The target is a DUF5064 family protein from Pseudomonas: MFQPGHLHCASRGHGQRFDLHLRYSLRDEVENGRWVDFDLRGSIAGRPFHERFELPRELACNFASAAMRVASKHGLRLPAGTMLFLRDDYEAMFCDLRRRLKIRPGEPLDLQRLADLTPAQPRCAVAESIIRH

The starting antibody Fv, with VH and VL each numbered sequentially: VH: QVQLVQSGAEVKKPGSSVKVSCKASGGSSSFTDNYYSWVRQAPGQGLEWMGGIDPGDGDTNYAQKFQGRVTITADESTSTAYMELSSLRSEDTAVYYCARNDDWGGLDVWGQGTTVTVSS VL: DIQMTQSPSSVSTSVGDRVTITCRASQDIDSFLAWYQQKPGKAPKLLIYDADKLESGVPSRFSGSGSGTDFTLTISTLQPEDFATYYCQQSSEEPRTFGGGTKVDIK

Predicted complex (target, then binder):
Amino acid sequence: MFQPGHLHCASRGHGQRFDLHLRYSLRDEVENGRWVDFDLRGSIAGRPFHERFELPRELACNFASAAMRVASKHGLRLPAGTMLFLRDDYEAMFCDLRRRLKIRPGEPLDLQRLADLTPAQPRCAVAESIIRH
Amino acid sequence: QVQLVQSGAEVKKPGSSVKVSCKASGGSSSFTDNYYSWVRQAPGQGLEWMGGIDPGDGDTNYAQKFQGRVTITADESTSTAYMELSSLRSEDTAVYYCARNDDWGGLDVWGQGTTVTVSS
Amino acid sequence: DIQMTQSPSSVSTSVGDRVTITCRASQDIDSFLAWYQQKPGKAPKLLIYDADKLESGVPSRFSGSGSGTDFTLTISTLQPEDFATYYCQQSSEEPRTFGGGTKVDIK
């Protein structure tokens, strides 16, 4: 279940038991631009953990894979091809991050330039335009 | 709503082994969805965590003090966890509890306890 | 192994008093600490989990606080049924060690 700044993901019923809280906030660095600080706190099979990680503005859309990597380190196993977050929650968080980071749909990454986001851009878009290796 | 029912009291001689059972019943969650711990308490003493098991994959962890003497197992077909303590000595006289871990590591459901008395 | 040091080991007090019990971890355990109440001849009962979260059915006079290494259980207004022994336990890493206990007795 998504709330601005907080994505809560929990299993219930059959399968591996887990309860995960992903929180995030923005941070500006004078020379390095905008960053997103993530805080992943939860439990997997009754074993609690707390980890933090960060992503730069241009890679913030990778939050789901980064969170999954951390959860896997702590014993989370999902069936092949299964996403950690429900689609609606993922899209809601993705939209909120893009809004806060002032990323336009389809915008190429340019660390020195951001176009203003207007209130007319509330919809979420997949970040195919954010490609970095 | 889940209940943990343990096997009855046992009297053992030094050098022998004891195996205590802990059957989970009631509640809606599967036995293999939960983590279980074993805790003992000698007469007049505090609580001592012995080890635990995830019945879903059989993963076990033991306190170093008991490593090599304790074996924790689970049988998913009967929803029962087991703790076996070998090479018993008089100082192993205690009440042995099984308990279920909640998501944050708290032991939210406890068995009634099994008294194990080790005497010659 | 993480050692849990609980103080005081005992306290004599009266109904209506405020009781404070502390628990110190030998290393940072975040908030992964639980508090238990145990009466003679009975299994322990979970009171507080995740340092400050009240277990369902536990009276609101019980509260927990702290993070990192220093933790406190507070009973705001002691009731006759609160005379018992209290234990903390960390779950940050295995073995999930307990504190030595604090016996709360009637004065």
């Amino acid at each position: 279940m998504f709330q601005p700044g907080h994505l809560h993901c929990a299993s219930r019923g059959h399968g591996q038991r887990f309860d995960l809280h992903l929180r995030y906030s923005l941070r500006d660095e004078v020379e390095n631009g905008r960053w997103v600080d993530f805080d992943l706190r939860g439990s997997i099979a009754g074993r609690p953990f707390h980890e933090r990680f960060e992503l730069p503005r241009e890679l913030a859309c990778n939050f789901a894979s980064a969170a999954m990597r951390v959860a896997s380190k702590h014993g989370l196993r999902l069936p092949a091809g299964t996403m950690l977050f429900l689609r609606d929650d993922y899209e809601a968080m993705f939209c909120d991050l893009r809004r806060r980071l002032k990323i336009r749909p389809g915008e190429p990454l340019d660390l020195q330039r951001l176009a203003d986001l207007t209130p007319a851009q509330p919809r979420c878009a997949v970040a195919e335009s954010i490609i970095r290796h | 709503q889940v209940q943990l029912v343990q096997s009855g009291a046992e009297v053992k001689k030094p050098g022998s082994s004891v195996k205590v059972s802990c059957k989970a019943s009631g509640g809606s969650s599967s036995f293999t969805d939960n983590y279980y711990s074993w805790v003992r308490q000698a007469p007049g003493q505090g609580l001592e965590w012995m080890g635990g098991i995830d019945p879903g994959d059989g993963d076990t962890n033991y306190a170093q003090k008991f490593q090599g003497r304790v074996t924790i197992t689970a049988d998913e077909s009967t929803s029962t966890a087991y703790m076996e303590l070998s090479s018993l000595r008089s100082e192993d006289t205690a009440v042995y509890y099984c308990a279920r871990n909640d998501d944050w590591g708290g032991l939210d459901v406890w068995g009634q306890g099994t008294t194990v008395t080790v005497s010659s | 192994d993480i050692q849990m040091t609980q103080s005081p080991s005992s306290v004599s007090t009266s109904v209506g008093d405020r009781v404070t019990i502390t628990c110190r971890a030998s290393q940072d355990i975040d908030s992964f600490l639980a508090w238990y109440q145990q009466k003679p001849g009975k299994a322990p009962k979970l009171l507080i989990y995740d340092a400050d979260k009240l277990e369902s059915g536990v009276p609101s006079r019980f509260s927990g606080s702290g993070s990192g290494t220093d933790f406190t259980l507070t009973i705001s207004t002691l009731q006759p049924e609160d005379f018992a022994t209290y234990y903390c336990q960390q779950s940050s890493e295995e073995p999930r060690t307990f504190g030595g206990g604090t016996k709360v007795d009637i004065k």

Every structure and change in binding described here is computed rather than measured.

## Design 1: VH Y35→I and D103→L

VH Y35, in CDR-H1, rests against target R47. VH D103, in CDR-H3, forms a salt bridge with target R17 and a backbone hydrogen bond to S43, and sits near the negative D19. Which way does affinity move with VH Y35→I and D103→L?

Result: Upward, in the prediction. This design becomes the reference.

VH I35 touches target A45 and R47. VH L103 lies against target R17, F18 and S43, keeps the S43 bond and adds a backbone-to-backbone hydrogen bond with G46. Elsewhere, VH D54 pairs with target R77, the VH N101 backbone bonds to target R17, and VH W104 meets target D19. Trading charge repulsion for nonpolar packing may help, but neither mutation can be credited alone.

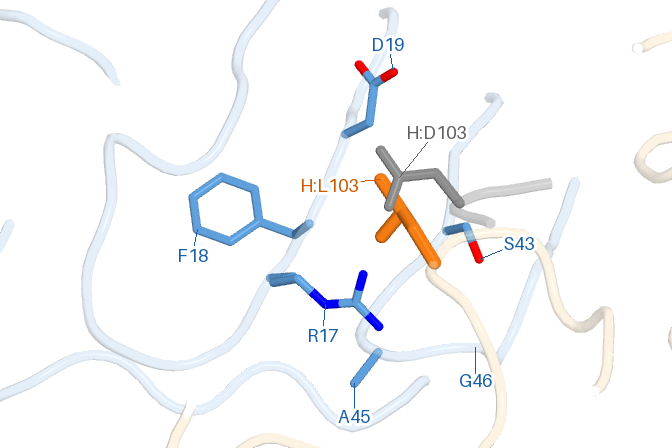
VH D103→L, with the old side chain gray, the new one orange, and target R17, F18, D19, S43, A45 and G46 blue. Only one of the repeated predictions is pictured each time, with dashes for its possible hydrogen bonds; the text follows the consensus of the predictions, so the two can differ.

## Design 2: VL F32→Y

VL F32, in CDR-L1, nestles against target R41, P48, F49 and H50. True or false: the F32→Y variant binds less tightly than the reference.

Result: True, it is predicted to bind far less tightly.

No reliable bound structure emerges. Tyrosine adds only a hydroxyl, which may be hard to fit without disturbing the ring's position.

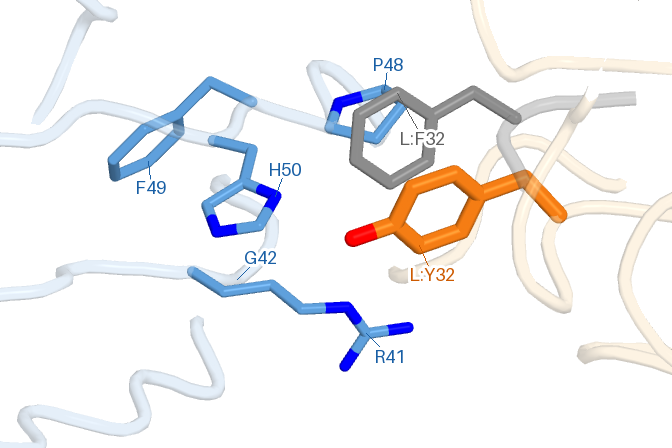
VL F32→Y with target R41, G42, P48, F49 and H50.

## Design 3: VH G105→N

VH G105, in CDR-H3, just brushes target G46 and P48. Is G105→N an upgrade over the reference?

Result: No, it's a large predicted downgrade.

The antibody's placement becomes uncertain. Glycine takes little room and allows unusual backbone angles, and the loop may need either property.

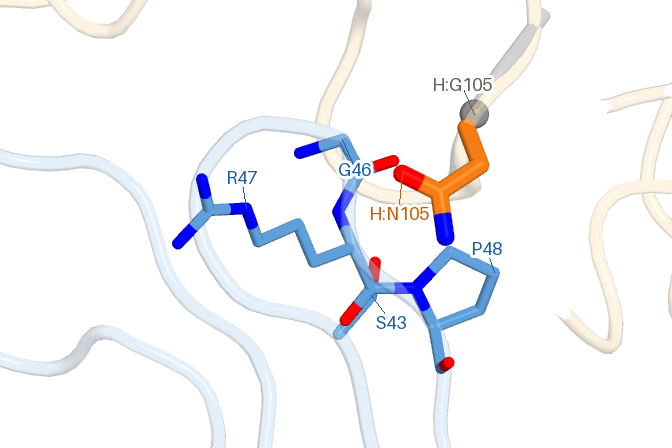
VH G105→N overlaid on the reference pose, with target S43, G46, R47 and P48.

## Design 4: VH G56→L

VH G56, in CDR-H2, grazes target R77. Which way does affinity move with G56→L?

Result: Predicted affinity drops sharply.

There is no dependable pose to inspect. Leucine might crowd or reshape the turn that presents VH D54 and D57 to target R77.

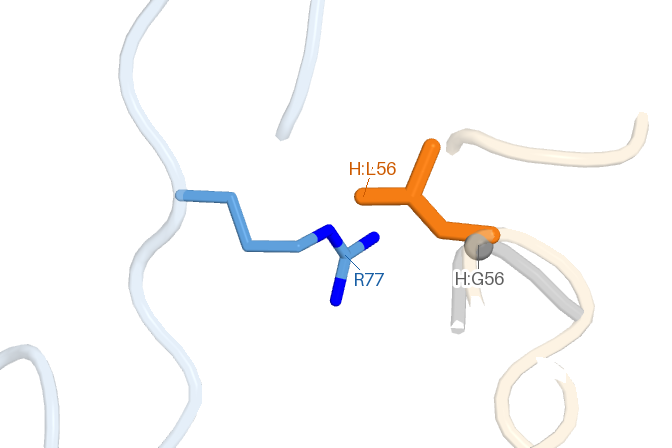
VH G56→L overlaid on the reference pose, beside target R77.

## Design 5: VL S31→G

VL S31, in CDR-L1, hydrogen-bonds to target R41. True or false: the S31→G variant binds less tightly than the reference.

Result: False; it is predicted to bind more tightly, and becomes the new reference.

VL G31 hardly reaches target R41. The salt bridge from VH D54 to target R77 also goes, as does the packing of VL S91 against target P48. These losses don't explain the gain.

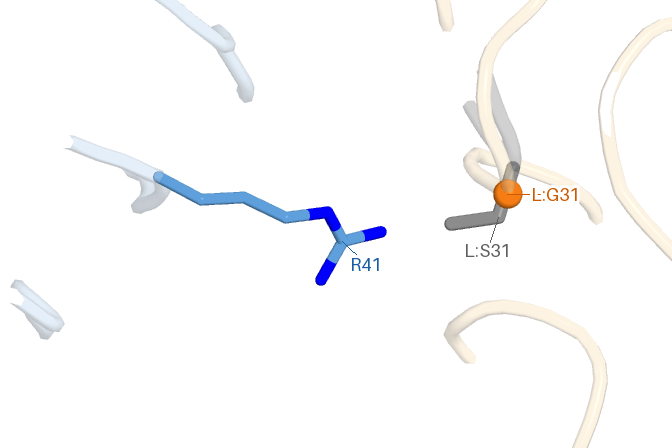
VL S31→G beside target R41.

## Design 6: VH W104→H

VH W104, in CDR-H3, spreads across target D19, G42, S43 and P48. Is W104→H an upgrade?

Result: No, computed binding is much weaker.

The complex cannot be modelled with confidence. Histidine's smaller, more polar ring probably cannot cover the surface that tryptophan does.

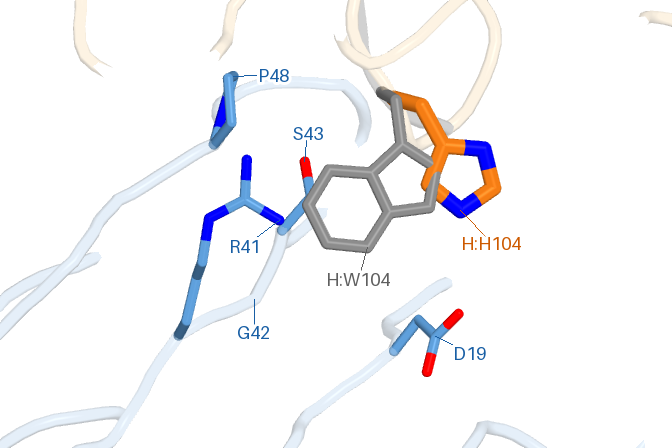
VH W104→H overlaid on the reference pose, with target D19, R41, G42, S43 and P48.

## Design 7: VH L103→Q

VH L103 now contacts target R17, F18, D19 and S43, while its backbone bonds to S43 and G46. Where does affinity go with L103→Q?

Result: Far downward, according to the prediction.

The antibody shifts. VH Q103 keeps only the backbone bond to target S43, and VH W104 loses its packing against target P48. This suggests that leucine's branched, nonpolar shape seats CDR-H3 better than a flexible, polar side chain.

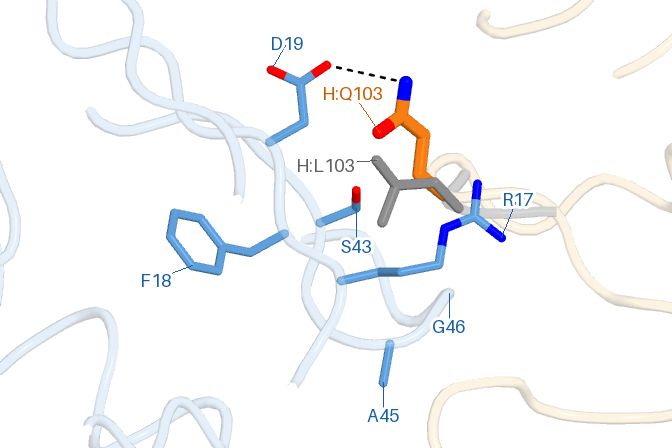
VH L103→Q with target R17, F18, D19, S43, A45 and G46.

## Design 8: VH D102→E

VH D102, in CDR-H3, makes only light contact with target R17 and G46. True or false: the D102→E variant binds less tightly than the reference.

Result: True, and by a wide predicted margin.

No convincing binding mode appears. The charge is unchanged, so glutamate's extra length is the likely problem, perhaps for the loop's own shape.

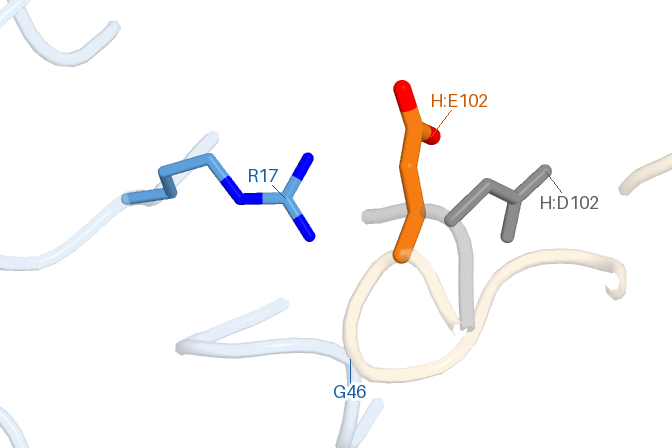
VH D102→E overlaid on the reference pose, with target R17 and G46.

## Design 9: VL D50→V

VL D50, in CDR-L2, forms a salt bridge with target R41. Is D50→V an upgrade?

Result: No, it's a downgrade in modelled binding.

VL V50 only skims target R41, and VL D30 swaps its own salt bridge to that arginine for a backbone hydrogen bond. VH W104 loses its packing against target P48, although VH D54 regains its bridge to target R77. Leaving target R41 without its acidic partners probably accounts for the decline.

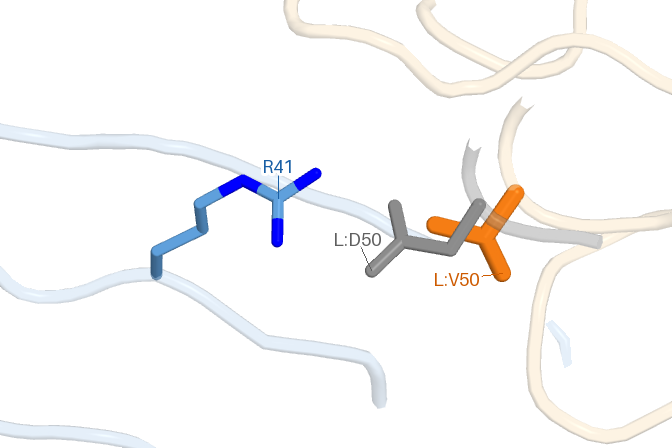
VL D50→V beside target R41.

## Design 10: VL F32→Y next to G31

VL F32 still sits against target R41, P48, F49 and H50, but now has a glycine beside it. Which way does affinity move with F32→Y in this setting?

Result: Predicted affinity falls steeply.

VL Y32 touches target R41, P48 and F49 and hydrogen-bonds to the backbones of G42 and F49, but loses H50. The antibody moves, undoing the packing of VH L103 against target D19 and VH W104 against target P48. Satisfying the hydroxyl seems to cost a better overall fit.

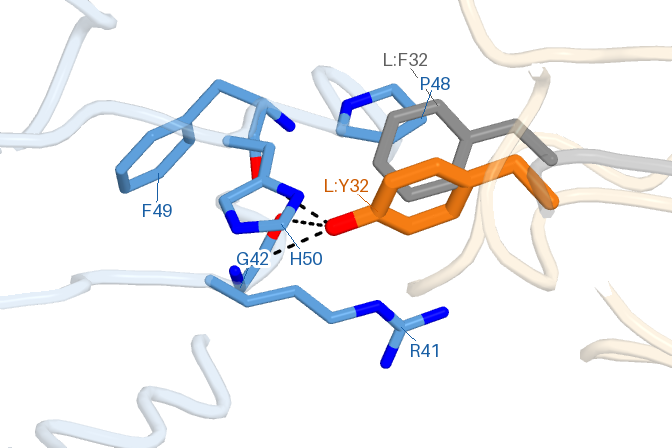
VL F32→Y with target R41, G42, P48, F49 and H50.

## Design 11: VL R96→E

VL R96, in CDR-L3, hydrogen-bonds to the backbone of target G46. True or false: the R96→E variant binds less tightly than the reference.

Result: True; it is expected to bind far less tightly.

Its position on the target is unresolved. An acid might look attractive near target R47, but glutamate cannot donate a hydrogen bond to a backbone carbonyl, which may matter more.

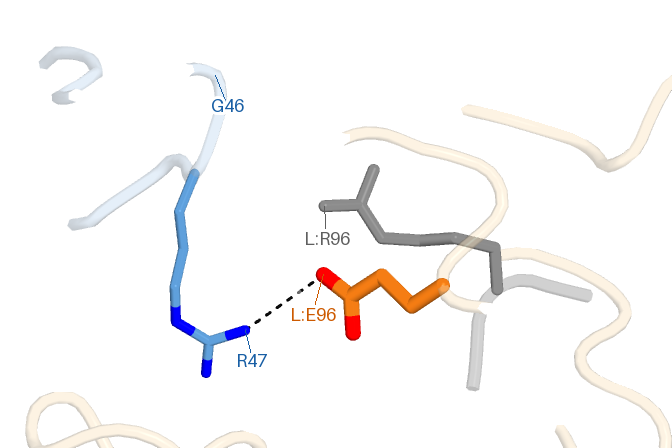
VL R96→E with target G46 and R47.

## Design 12: VL S91→Y

VL S91, in CDR-L3, lightly touches target P48. Is S91→Y an upgrade?

Result: No, the prediction is a severe downgrade.

The modelled contacts are too uncertain to read. There may simply be no room for a ring where serine fits.

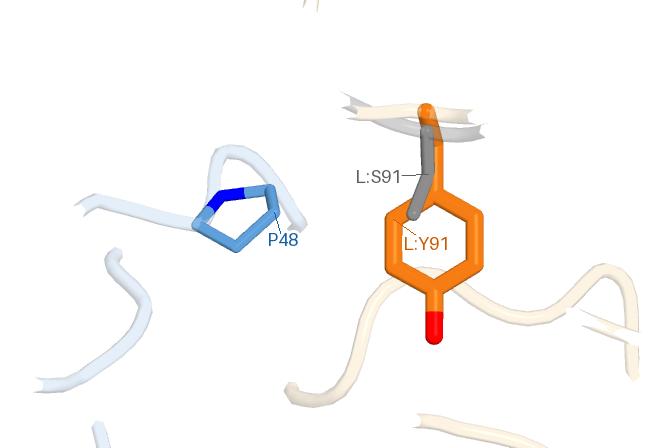
VL S91→Y overlaid on the reference pose, beside target P48.

## Design 13: VL S91→D and R96→Y

In the reference, VL S91 grazes target P48 and VL R96 bonds to the backbone of target G46. Where does affinity go with S91→D and R96→Y together?

Result: A long way down, as computed.

No trustworthy pose is found. Burying an acid or losing arginine's hydrogen bond could each hurt, and this design cannot separate them.

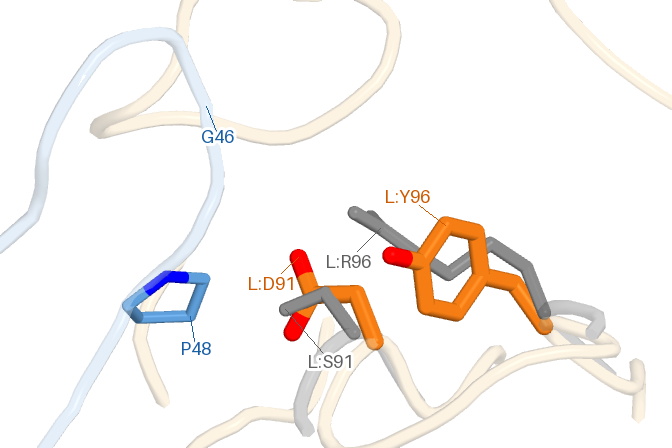
VL S91→D and R96→Y overlaid on the reference pose, with target G46 and P48.

## Design 14: VL D50→F and R96→V

VL D50 pairs with target R41, and VL R96 with the backbone of target G46. True or false: the variant with D50→F and R96→V binds less tightly than the reference.

Result: True, predicted binding is much weaker.

The bound arrangement is unclear. Neither nonpolar replacement can make the original polar interaction, a plausible cause, though each mutation's share is unknown.

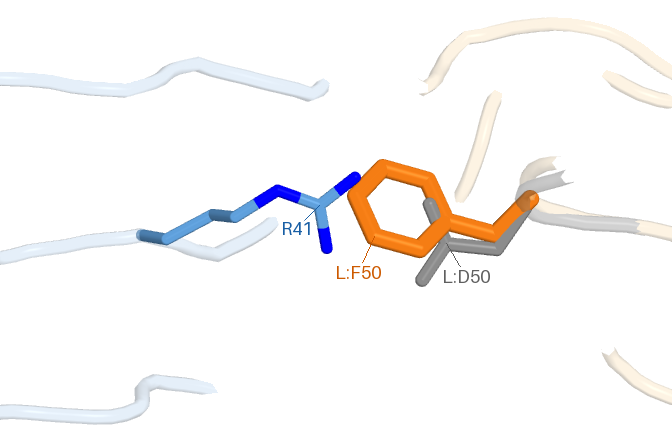
VL D50→F overlaid on the reference pose, beside target R41.

## Design 15: VH N101→D

VH N101, in CDR-H3, now has only marginal contact with target R17. Is N101→D an upgrade?

Result: No, it's a major downgrade in the prediction.

The antibody cannot be placed reliably. Aspartate is about the size of asparagine, so charge is the likely issue, possibly because VH D102 is next door.

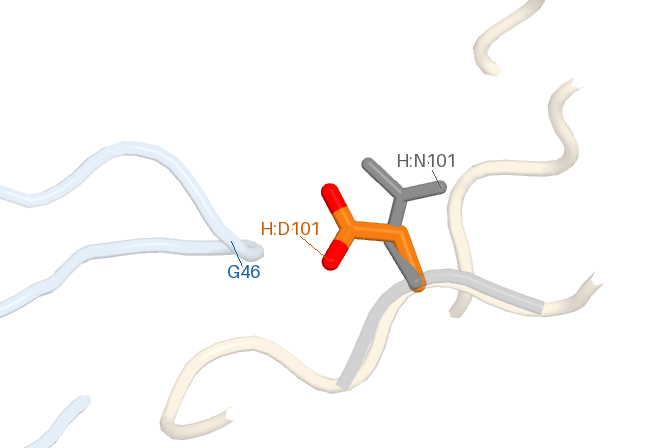
VH N101→D overlaid on the reference pose, beside target G46.

## Design 16: VH N101→A

The same VH N101 sits just within reach of target R17. Which way does affinity move with N101→A?

Result: Predicted affinity rises, and this design becomes the reference.

VH A101 only brushes target G46. VH D54 gains packing against target R47 and a salt bridge to R77, while VH I35 loses target A45 and VH L103 loses target D19. The benefit is probably indirect: a small, uncharged residue may let the loops settle better than asparagine or aspartate does.

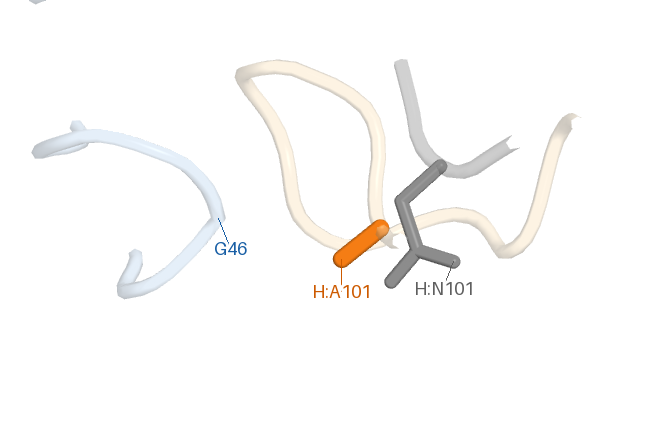
VH N101→A beside target G46.

## What this target wants

The best design carries VH Y35→I, N101→A and D103→L, plus VL S31→G: VH: QVQLVQSGAEVKKPGSSVKVSCKASGGSSSFTDNIYSWVRQAPGQGLEWMGGIDPGDGDTNYAQKFQGRVTITADESTSTAYMELSSLRSEDTAVYYCARADLWGGLDVWGQGTTVTVSS VL: DIQMTQSPSSVSTSVGDRVTITCRASQDIDGFLAWYQQKPGKAPKLLIYDADKLESGVPSRFSGSGSGTDFTLTISTLQPEDFATYYCQQSSEEPRTFGGGTKVDIK

It is predicted to bind far better than the starting antibody, with moderate confidence in the modelled interface.

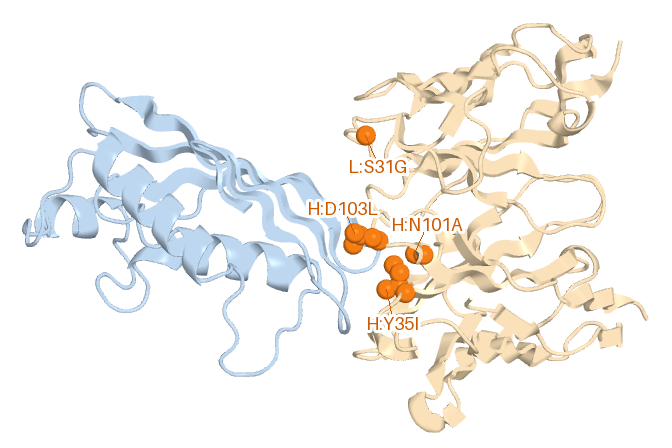
The final complex, with the target pale blue, the antibody pale orange and the side chains that differ from the start as orange spheres.

The predictions favor a nonpolar center. VH L103 lies against target R17, F18 and S43, with backbone bonds to S43 and G46. VH W104 supplies a broad ring over target D19, G42, S43 and P48, and VL F32 a hydroxyl-free ring against target R41, P48, F49 and H50. VH I35 adds packing against target G46 and R47, though it is never tested alone.

Around that center, the favored design meets the target's arginines with aspartates: VL D30 and D50 for R41, VH D102 for R17, VH D54 and D59 for R47, and VH D54 and D57 for R77. Of these, only VL D50 and VH D102 are probed by mutation. VL 96 does best as arginine, donating a hydrogen bond to the backbone of target G46.

Where contact is light, the predictions prefer small residues: glycine at VH 56, VH 105 and VL 31, alanine at VH 101 and serine at VL 91. They argue against adding bulk at VH 56, VH 105 or VL 91, putting an acid at VH 101 or VL 96, lengthening VH D102, removing the charge of VL D50, or making the center more polar.